# Side-chain swaps in an antibody against carboxymuconolactone decarboxylase

Target, carboxymuconolactone decarboxylase: MGSLFDKDPELKRLYDKGLEVRKKVMGKEYVERSLSQATDFNRELQEMVTIFAWGLIWTREDIIPRKIKSLINIGILSALNRQNELKLHIKGAIRNGCTEEEIKEVLLQVGVYCGLPAAMESFRIAQEAIKELEDEEKSEKHKDN

Starting antibody Fv, numbered sequentially along its heavy (H:) and light (L:) chains, with target residues left unprefixed: VH: EVQLVQSGAEVKKPGASVKVSCKASGYDFTFYWLYWVRQAPGQGLEWIGEIQPEDGDTNFNEKFKSRATLTVDTSTSTAYLELSSLRSEDTAVYYCARRWRFKYWGQGTLVTVSS VL: DIQMTQSPSSLSASVGDRVTITCKASQNIYLELAWFQQKPGKAPKGLIYSAKRLNSGVPSRFSGSGSGTDFTLTISSLQPEDFATYYCQQSYSETWTFGQGTKVEIK

Modelled complex:
């Protein structure tokens, strides 16, 4: 079985809300690919991410809009040195309408409060994220990365 | 390469509606916002609004909000602008464009409104 | 709405000239300004975003400067293909607005 819904079917409603917001922020194709790669081993974790991060927190847009949530997450992920997640959320922030200058300001603040090496690594990751988006435009046919 | 290819020119009478299409290729259509701009003959550029293709979220210039509808068809990677209750001052070239870095534009669609 | 005012409305210049176009916003738009080039009968082409950042494929003779309310587009050495109309645009407010345009003509 390997699904949270086997014991707690009520979680499905929050999962569905979370999936909708996750697609809006991170992009439908990326999210569908990520879910299609879920295994029996990690399926419940993928469900928890969609339920709790996306369903509980990202749906709360009336006080902190999605654009600002992206900037907050970039700061958190940079400070925690979560490189893969940071790259994904930088791309999501761009999709969400954050400017590259806003992202830069967040990472500079991380440098002051969390240490310059963290900011240096995060700038590298931000430049990679932007480069990857640019490279997708040069492809003959876009293919999921 | 990124391309935005728009539908052909239209001639309409006052009071009618027009629907302009914008077919995107060369990138992930649902990832980026698209926006619409018009240009009356010999005039400058005027922003109409924008749409996120994934969920259909829109922002409009208040001037157009009551008459403009933005939609998308993600299965064909196509965005649409529909403008209703046309007047002669709506005669313009209508452009679609991709928001991120403001780089890519459609070729434009001339809409002529004449009585 | 934020009003964008370009100066001059038109100018005549020769190949090789340095050309400067200014754009003034009616209120602070920080760095949320883009510059576009439009040739007759063609769609606009995005030159510069975030006031100063050059789009890929745009010649390095184009540069942008400024922040807040006062912005400048500079062409360091005008080429034959640069005779066009140039527009600034703000994307800071809910409704985006363009400057009225600056036509650069051959002298």
């Amino acid at each position: 079985m390997g699904s949270l819904f086997d014991k707690d079917p009520e979680l499905k409603r929050l999962y569905d809300k979370g999936l909708e917001v996750r697609k809006k922020v991170m992009g439908k194709e990326y999210v569908e690919r990520s879910l299609s790669q879920a295994t029996d081993f990690n399926r419940e974790l993928q469900e928890m991410v969609t339920i709790f991060a996306w369903g509980l927190i990202w749906t709360r847009e009336d006080i902190i809009p999605r654009k600002i949530k992206s900037l907050i997450n970039i700061g958190i992920l940079s400070a925690l040195n979560r490189q893969n997640e940071l790259k994904l959320h930088i791309k999501g922030a761009i999709r969400n309408g954050c400017t590259e200058e806003e992202i830069k300001e967040v990472l500079l603040q991380v440098g002051v409060y969390c240490g310059l090496p963290a900011a240096m690594e995060s700038f590298r990751i931000a430049q990679e994220a932007i480069k990857e988006l640019e490279d997708e435009e040069k492809s003959e046919k876009h293919k999921d990365n | 390469e990124v391309q935005l290819v728009q539908s052909g020119a239209e001639v309409k009478k006052p009071g009618a509606s027009v629907k302009v299409s914008c077919k995107a290729s060369g990138y992930d259509f649902t990832f980026y916002w698209l926006y619409w701009v018009r240009q009356a003959p010999g005039q400058g550029l005027e922003w109409i609004g924008e749409i996120q293709p994934e969920d259909g979220d829109t922002n409009f210039n208040e001037k157009f909000k009551s008459r403009a509808t933005l939609t998308v068809d993600t299965s064909t990677s196509t965005a649409y602008l529909e403008l209703s209750s046309l007047r002669s001052e709506d005669t313009a070239v209508y452009y679609c464009a991709r928001r991120w870095r403001f780089k890519y534009w459609g070729q434009g669609t001339l809409v002529t409104v004449s009585s | 709405d934020i009003q964008m005012t370009q100066s001059p409305s038109s100018l005549s210049a020769s190949v090789g000239d340095r050309v400067t176009i200014t754009c003034k916003a009616s209120q602070n738009i920080y760095l949320e300004l883009a510059w576009f080039q439009q040739k007759p009968g063609k769609a606009p082409k995005g030159l510069i975003y975030s006031a100063k950042r050059l789009n890929s494929g745009v010649p390095s003779r184009f540069s942008g400067s400024g922040s807040g309310t006062d912005f400048t587009l500079t062409i360091s050495s005008l080429q034959p293909e640069d005779f066009a109309t140039y527009y600034c645009q703000q994307s800071y407010s809910e409704t985006w607005t363009f400057g009225q345009g600056t036509k650069v003509e051959i002298k």

All structures and binding outcomes here were computed, not measured.

## H:Asp57→Asn and L:Glu32→Phe

H:Asp57 in CDR-H2 formed a salt bridge with Arg66, while L:Glu32 in CDR-L1 sat near the like-charged Glu102. With these swaps, the modelled complex seemed far more loosely bound. No reliable pose emerged to explain why, and the starting design remained the baseline.

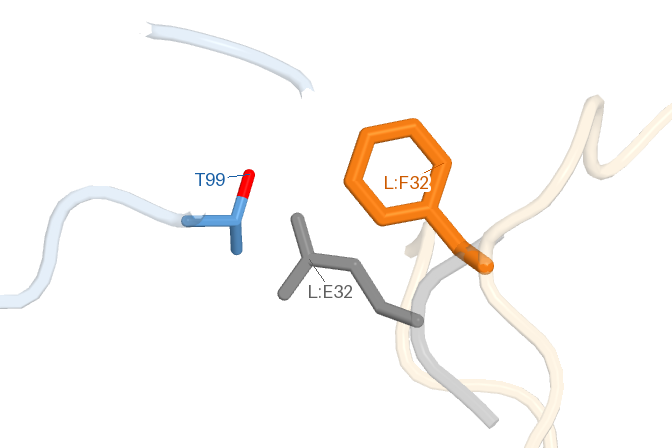
L:Glu32→Phe beside Thr99, with the old side chain gray, the new one orange and target residues blue. In every panel, a dashed line is a polar contact in that particular model; the text counts only contacts that most of the models share.

## H:Trp100→Phe and H:Arg101→His

In CDR-H3, H:Trp100 lay against Ile94 and Leu133 and hydrogen-bonded to Glu100, while H:Arg101 paired with Glu100 and Glu134. The baseline was predicted to be much the better binder. The variant could not be placed convincingly, perhaps because phenylalanine lacks the indole NH and histidine is mostly neutral.

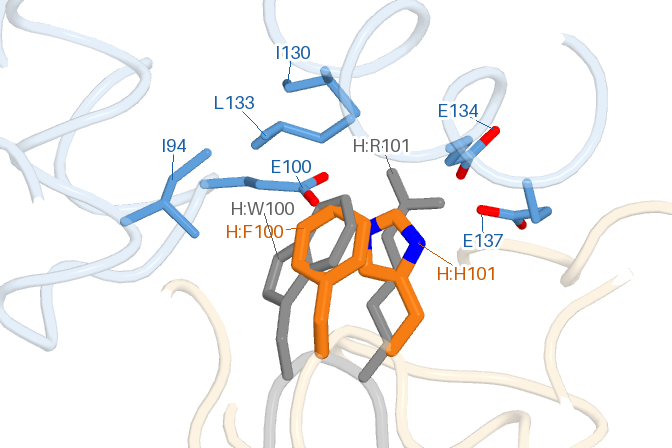
H:Trp100→Phe and H:Arg101→His with Ile94, Glu100, Leu133 and Glu134.

## H:Asp28→Arg and L:Leu31→His

H:Asp28 in CDR-H1 sat near another acid, Glu29, and L:Leu31 in CDR-L1 rested on Glu101. The variant was predicted to bind more tightly and became the baseline.

H:Arg28 formed a salt bridge with Glu136, while L:His31 hydrogen-bonded to Thr99 and touched Glu101 and Glu102. Elsewhere, H:Trp33 and H:Glu54 gained hydrogen bonds to the target backbone, though H:Asp55 lost its bridge to Lys24. Relieved repulsion and better polar pairing may both have helped.

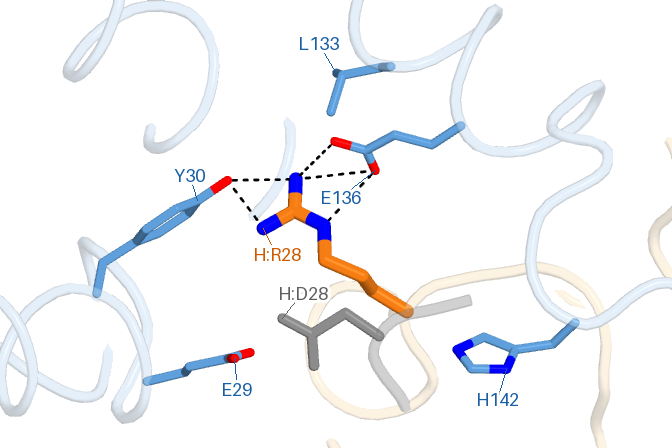
H:Asp28→Arg with Glu29 and Glu136.

## L:His31→Tyr and L:Tyr49→Val

L:His31 bonded to Thr99, whereas the framework residue L:Tyr49 only grazed Glu100. With both replaced, the computed complex looked much looser. L:Tyr31 still touched Thr99 but hydrogen-bonded to Glu102 instead. The larger ring may have fitted less well, although the valine could share the blame.

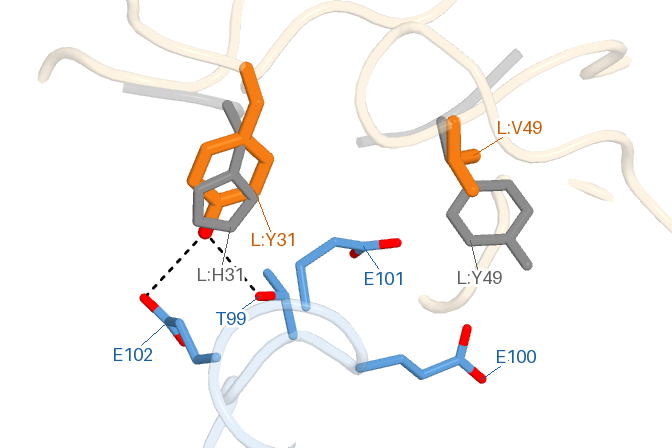
L:His31→Tyr and L:Tyr49→Val along Thr99 to Glu102.

## H:Arg99→Asp and L:Tyr49→Trp

H:Arg99 in CDR-H3 brushed Gly97, as L:Tyr49 did Glu100. The predictions strongly favored the baseline and gave the variant no dependable pose. Such faint contacts do not explain so large a loss.

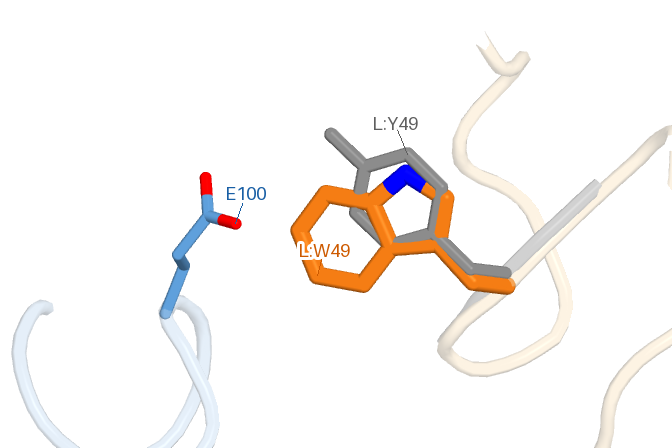
L:Tyr49→Trp near Glu100, with the variant laid onto the earlier design's pose.

## H:Glu54→Asp and L:Glu32→Arg

H:Glu54 in CDR-H2 bridged to Arg95 and bonded to the backbone of Lys28 and Glu29. L:Glu32 touched Thr99 and paired with Lys67, but lay near Glu102. This variant bound more tightly in the model, and both swaps were kept.

The shorter H:Asp54 retained Arg95 and the Lys28 backbone, and H:Asp55 regained its Lys24 bridge. L:Arg32 paired with Glu102 and bonded to the Gly97 backbone, plausibly outweighing its new proximity to the positive Lys67.

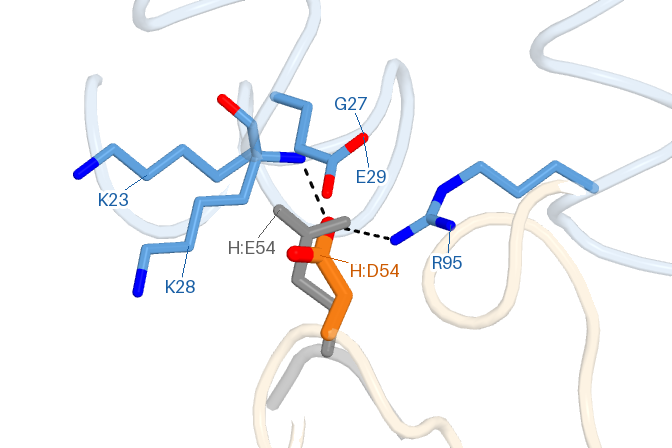
H:Glu54→Asp with Lys28, Glu29 and Arg95.

## H:Arg98→Ser and L:Arg53→Asn

H:Arg98 in CDR-H3 and L:Arg53 in CDR-L2 formed salt bridges with Glu137 and Glu101, respectively. With these swaps, predicted binding was far weaker. The serine made no lasting contact, the asparagine offered Glu101 only a hydrogen bond, and H:Trp100 lost its Glu100 bond. Withdrawing positive charge from this acidic surface was the likely cost.

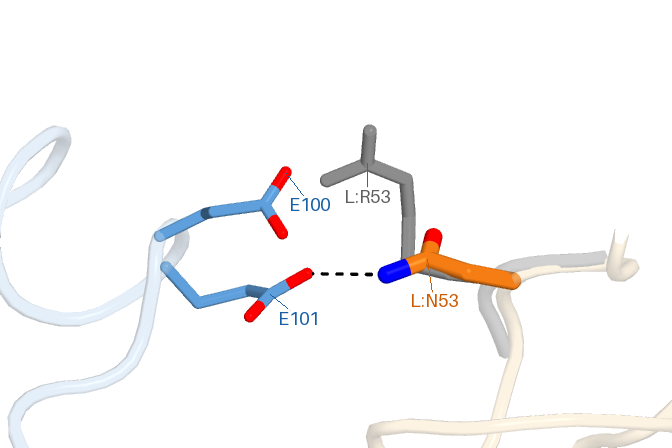
L:Arg53→Asn beside Glu100 and Glu101.

## H:Gln52→Glu and H:Asp55→Arg

In CDR-H2, H:Gln52 scarcely reached Arg95, and H:Asp55 paired with Lys24. The baseline was expected to bind far better than the variant. New salt bridges did form, from H:Glu52 to Arg95 and from H:Arg55 to Glu20, but the new arginine also lay against Lys23 and Lys24. Repulsion there, or the cost of burying the glutamate, may have outweighed them.

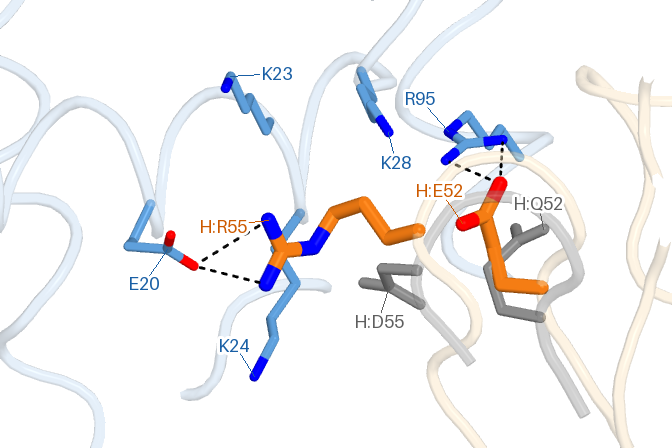
H:Asp55→Arg and H:Gln52→Glu with Glu20, Lys23, Lys24 and Arg95.

## H:Asp54→Gly and L:His31→Leu

H:Asp54 held Arg95 and the Lys28 backbone, while L:His31 touched Thr99, Glu101 and Glu102. The variant was computed to bind less tightly than the baseline. Glycine merely skimmed Arg95, leucine kept only Glu101, and the H:Asp55 bridge to Lys24 disappeared. Lost polar contacts probably accounted for the decline.

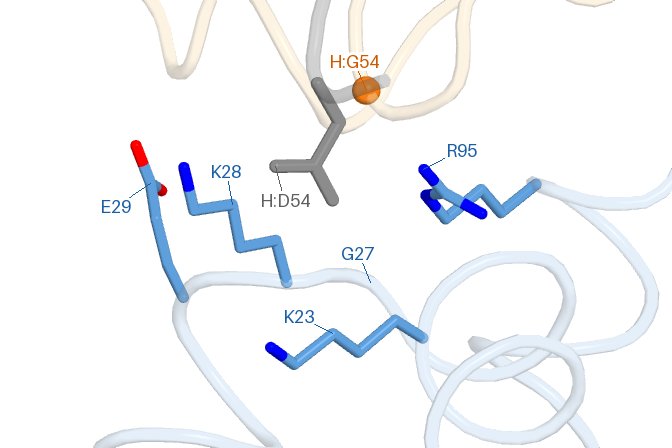
H:Asp54→Gly near Lys28 and Arg95.

## H:Asp57→Asn and H:Arg98→Pro

H:Asp57 by now paired with Lys24, and H:Arg98 still paired with Glu137. With both charges removed, the modelled complex seemed far weaker and had no trustworthy pose. Neither replacement can form a salt bridge, and proline may also have distorted the base of CDR-H3.

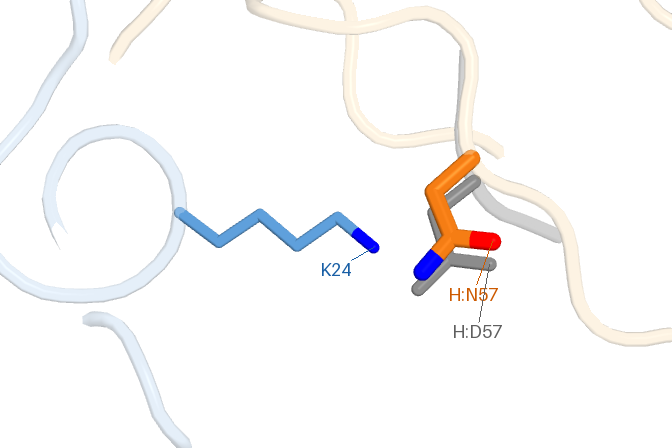
H:Asp57→Asn beside Lys24.

## H:Tyr27→Asn and H:Arg101→Gln

H:Tyr27 in CDR-H1 had no consistent target contact, whereas H:Arg101 bridged Glu100 and Glu134. The baseline remained the better predicted binder by far. H:Asn27 hardly reached the target, and H:Trp100 lost its Glu100 bond. H:Gln101 hydrogen-bonded to both glutamates, suggesting that neutral bonds were a poor substitute for charge.

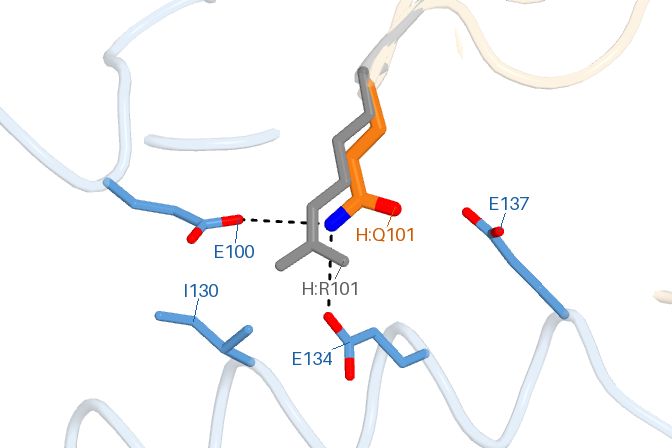
H:Arg101→Gln with Glu100 and Glu134.

## H:Asp55→Ser and H:Arg98→Tyr

H:Asp55 paired with Lys24 and H:Arg98 with Glu137. The variant's predicted binding fell below the baseline's. Serine still touched Lys24, but tyrosine only grazed Glu137, and H:Trp100 and H:Tyr104 lost their hydrogen bonds to the target. A loosened CDR-H3 was a plausible cause.

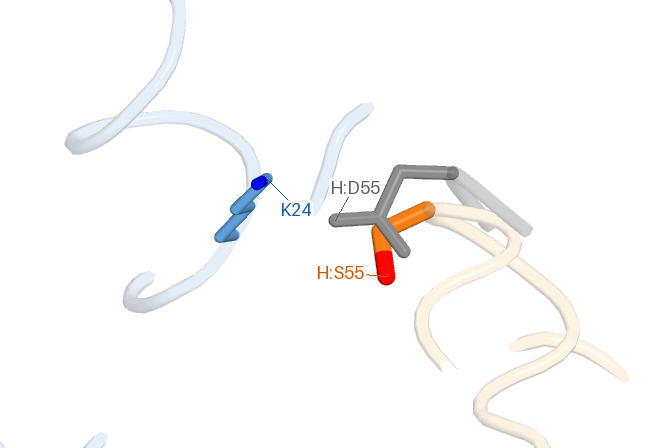
H:Asp55→Ser beside Lys24.

## H:Gln52→Met and H:Asp55→Thr

H:Gln52 made glancing contact with Arg95, and H:Asp55 bridged to Lys24. With these swaps, the modelled complex seemed more tightly bound, and it became the baseline.

H:Met52 settled against Arg95 and H:Thr55 against Lys23 and Lys24. H:Asp57 also pressed against Lys24, still supplying a negative partner. Arginine and lysine have long aliphatic stems, and covering these may have been worth more than another salt bridge.

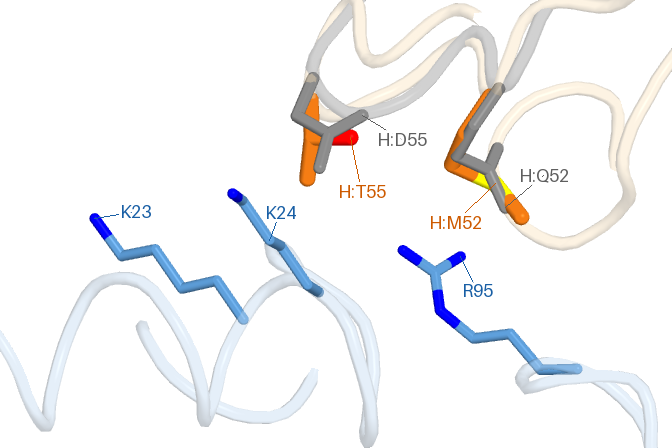
H:Asp55→Thr and H:Gln52→Met with Lys23, Lys24 and Arg95.

## H:Arg101→Gln and L:His31→Leu

H:Arg101 paired with Glu100 and Glu134, and L:His31 bonded to Thr99. The baseline was predicted to outperform this variant by a wide margin. Glutamine bonded only to Glu134, leucine touched only Glu101, and H:Trp100 again lost its Glu100 bond. Every variant lacking H:Arg101 had fared very poorly, which pointed to its charge, though it was never swapped alone.

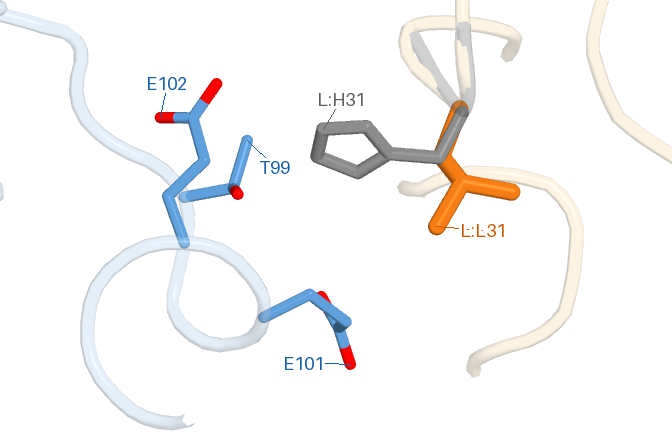
L:His31→Leu with Thr99, Glu101 and Glu102.

## H:Tyr27→Trp and H:Arg28→Ile

H:Tyr27 now brushed Glu136 and Glu137, while H:Arg28 paired with Glu136. The variant bound less tightly than the baseline in the model. Tryptophan just reached Glu140, and isoleucine lay against Glu136 without offsetting its charge, probably a poor trade for the salt bridge.

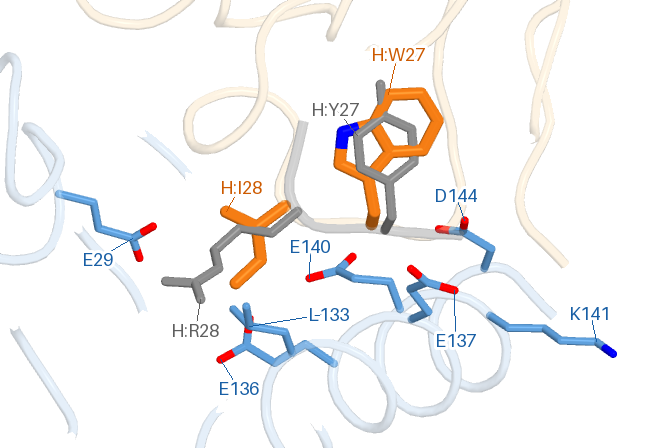
H:Arg28→Ile and H:Tyr27→Trp with Glu136, Glu137 and Glu140.

## H:Tyr104→Ile and L:Tyr49→Ala

H:Tyr104 in CDR-H3 hydrogen-bonded to Glu137, and L:Tyr49 skimmed Glu100. With both rings replaced, the predicted complex seemed about as tightly bound, and the baseline was retained. Neither new residue kept contact, but L:Arg53 gained a bridge to Glu100. Either the tyrosines contributed little or that bridge compensated.

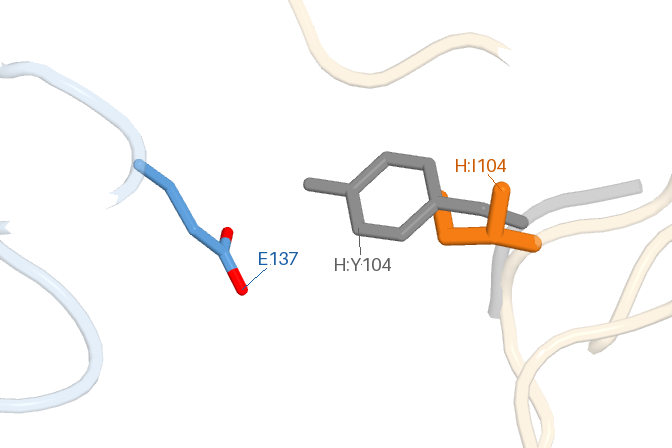
H:Tyr104→Ile near Glu137.

## H:Tyr27→Lys and L:Tyr49→Thr

Both tyrosines made marginal contacts, H:Tyr27 with Glu136 and Glu137 and L:Tyr49 with Glu100. The baseline was computed to be the better binder. Lysine only brushed Ser139, and threonine had no stable partner. Despite some new CDR-H1 contacts, H:Thr30 lost its backbone bond to Arg95, and H:Trp100 lost its Glu100 bond and Leu133 packing, suggesting an indirect shift of the loops.

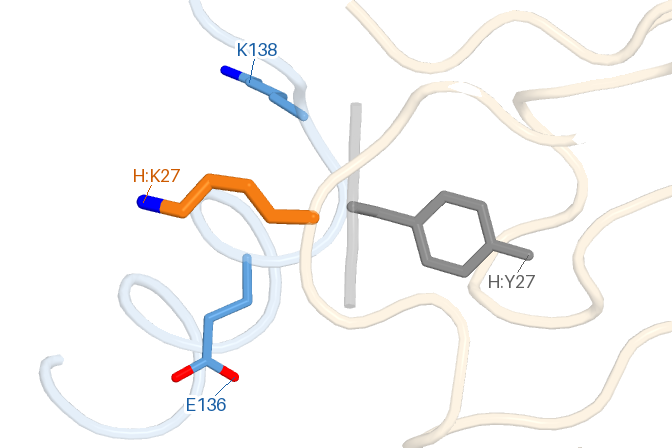
H:Tyr27→Lys near Glu136 and Lys138, with the old binder laid onto the new pose.

## The final design and what the target wants

The best design carried H:Asp28→Arg, H:Gln52→Met, H:Glu54→Asp, H:Asp55→Thr, L:Leu31→His and L:Glu32→Arg. Its interface was confidently modelled, and it was predicted to bind far better than the start.

Final sequence: VH: EVQLVQSGAEVKKPGASVKVSCKASGYRFTFYWLYWVRQAPGQGLEWIGEIMPDTGDTNFNEKFKSRATLTVDTSTSTAYLELSSLRSEDTAVYYCARRWRFKYWGQGTLVTVSS VL: DIQMTQSPSSLSASVGDRVTITCKASQNIYHRLAWFQQKPGKAPKGLIYSAKRLNSGVPSRFSGSGSGTDFTLTISSLQPEDFATYYCQQSYSETWTFGQGTKVEIK

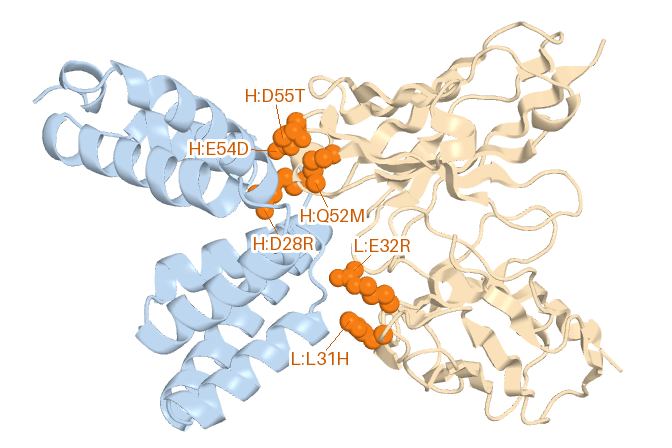
The final complex, with the target pale blue, the binder pale orange and side chains that differ from the start as orange spheres.

Because the swaps came in pairs, preferences at single positions remain inferences. Over the target's acidic surface, the predictions favored arginines: H:Arg28 at Glu136, H:Arg98 at Glu137, H:Arg101 at Glu100 and Glu134, L:Arg32 at Glu102 and L:Arg53 at Glu101. They also favored rings that both packed and hydrogen-bonded, with H:Trp100 spanning Ile94, Leu133 and Glu100, and L:His31 at Thr99.

Around the basic Lys23, Lys24 and Arg95, they favored a mixture, with acids at H:Asp54 and H:Asp57 and neutral packing from H:Phe31, H:Met52 and H:Thr55. They argued against neutralizing the interface arginines, putting arginine beside Lys24, or replacing L:His31 with leucine or tyrosine. Even the lightly engaged H:Tyr27 and H:Arg99 seemed best left alone.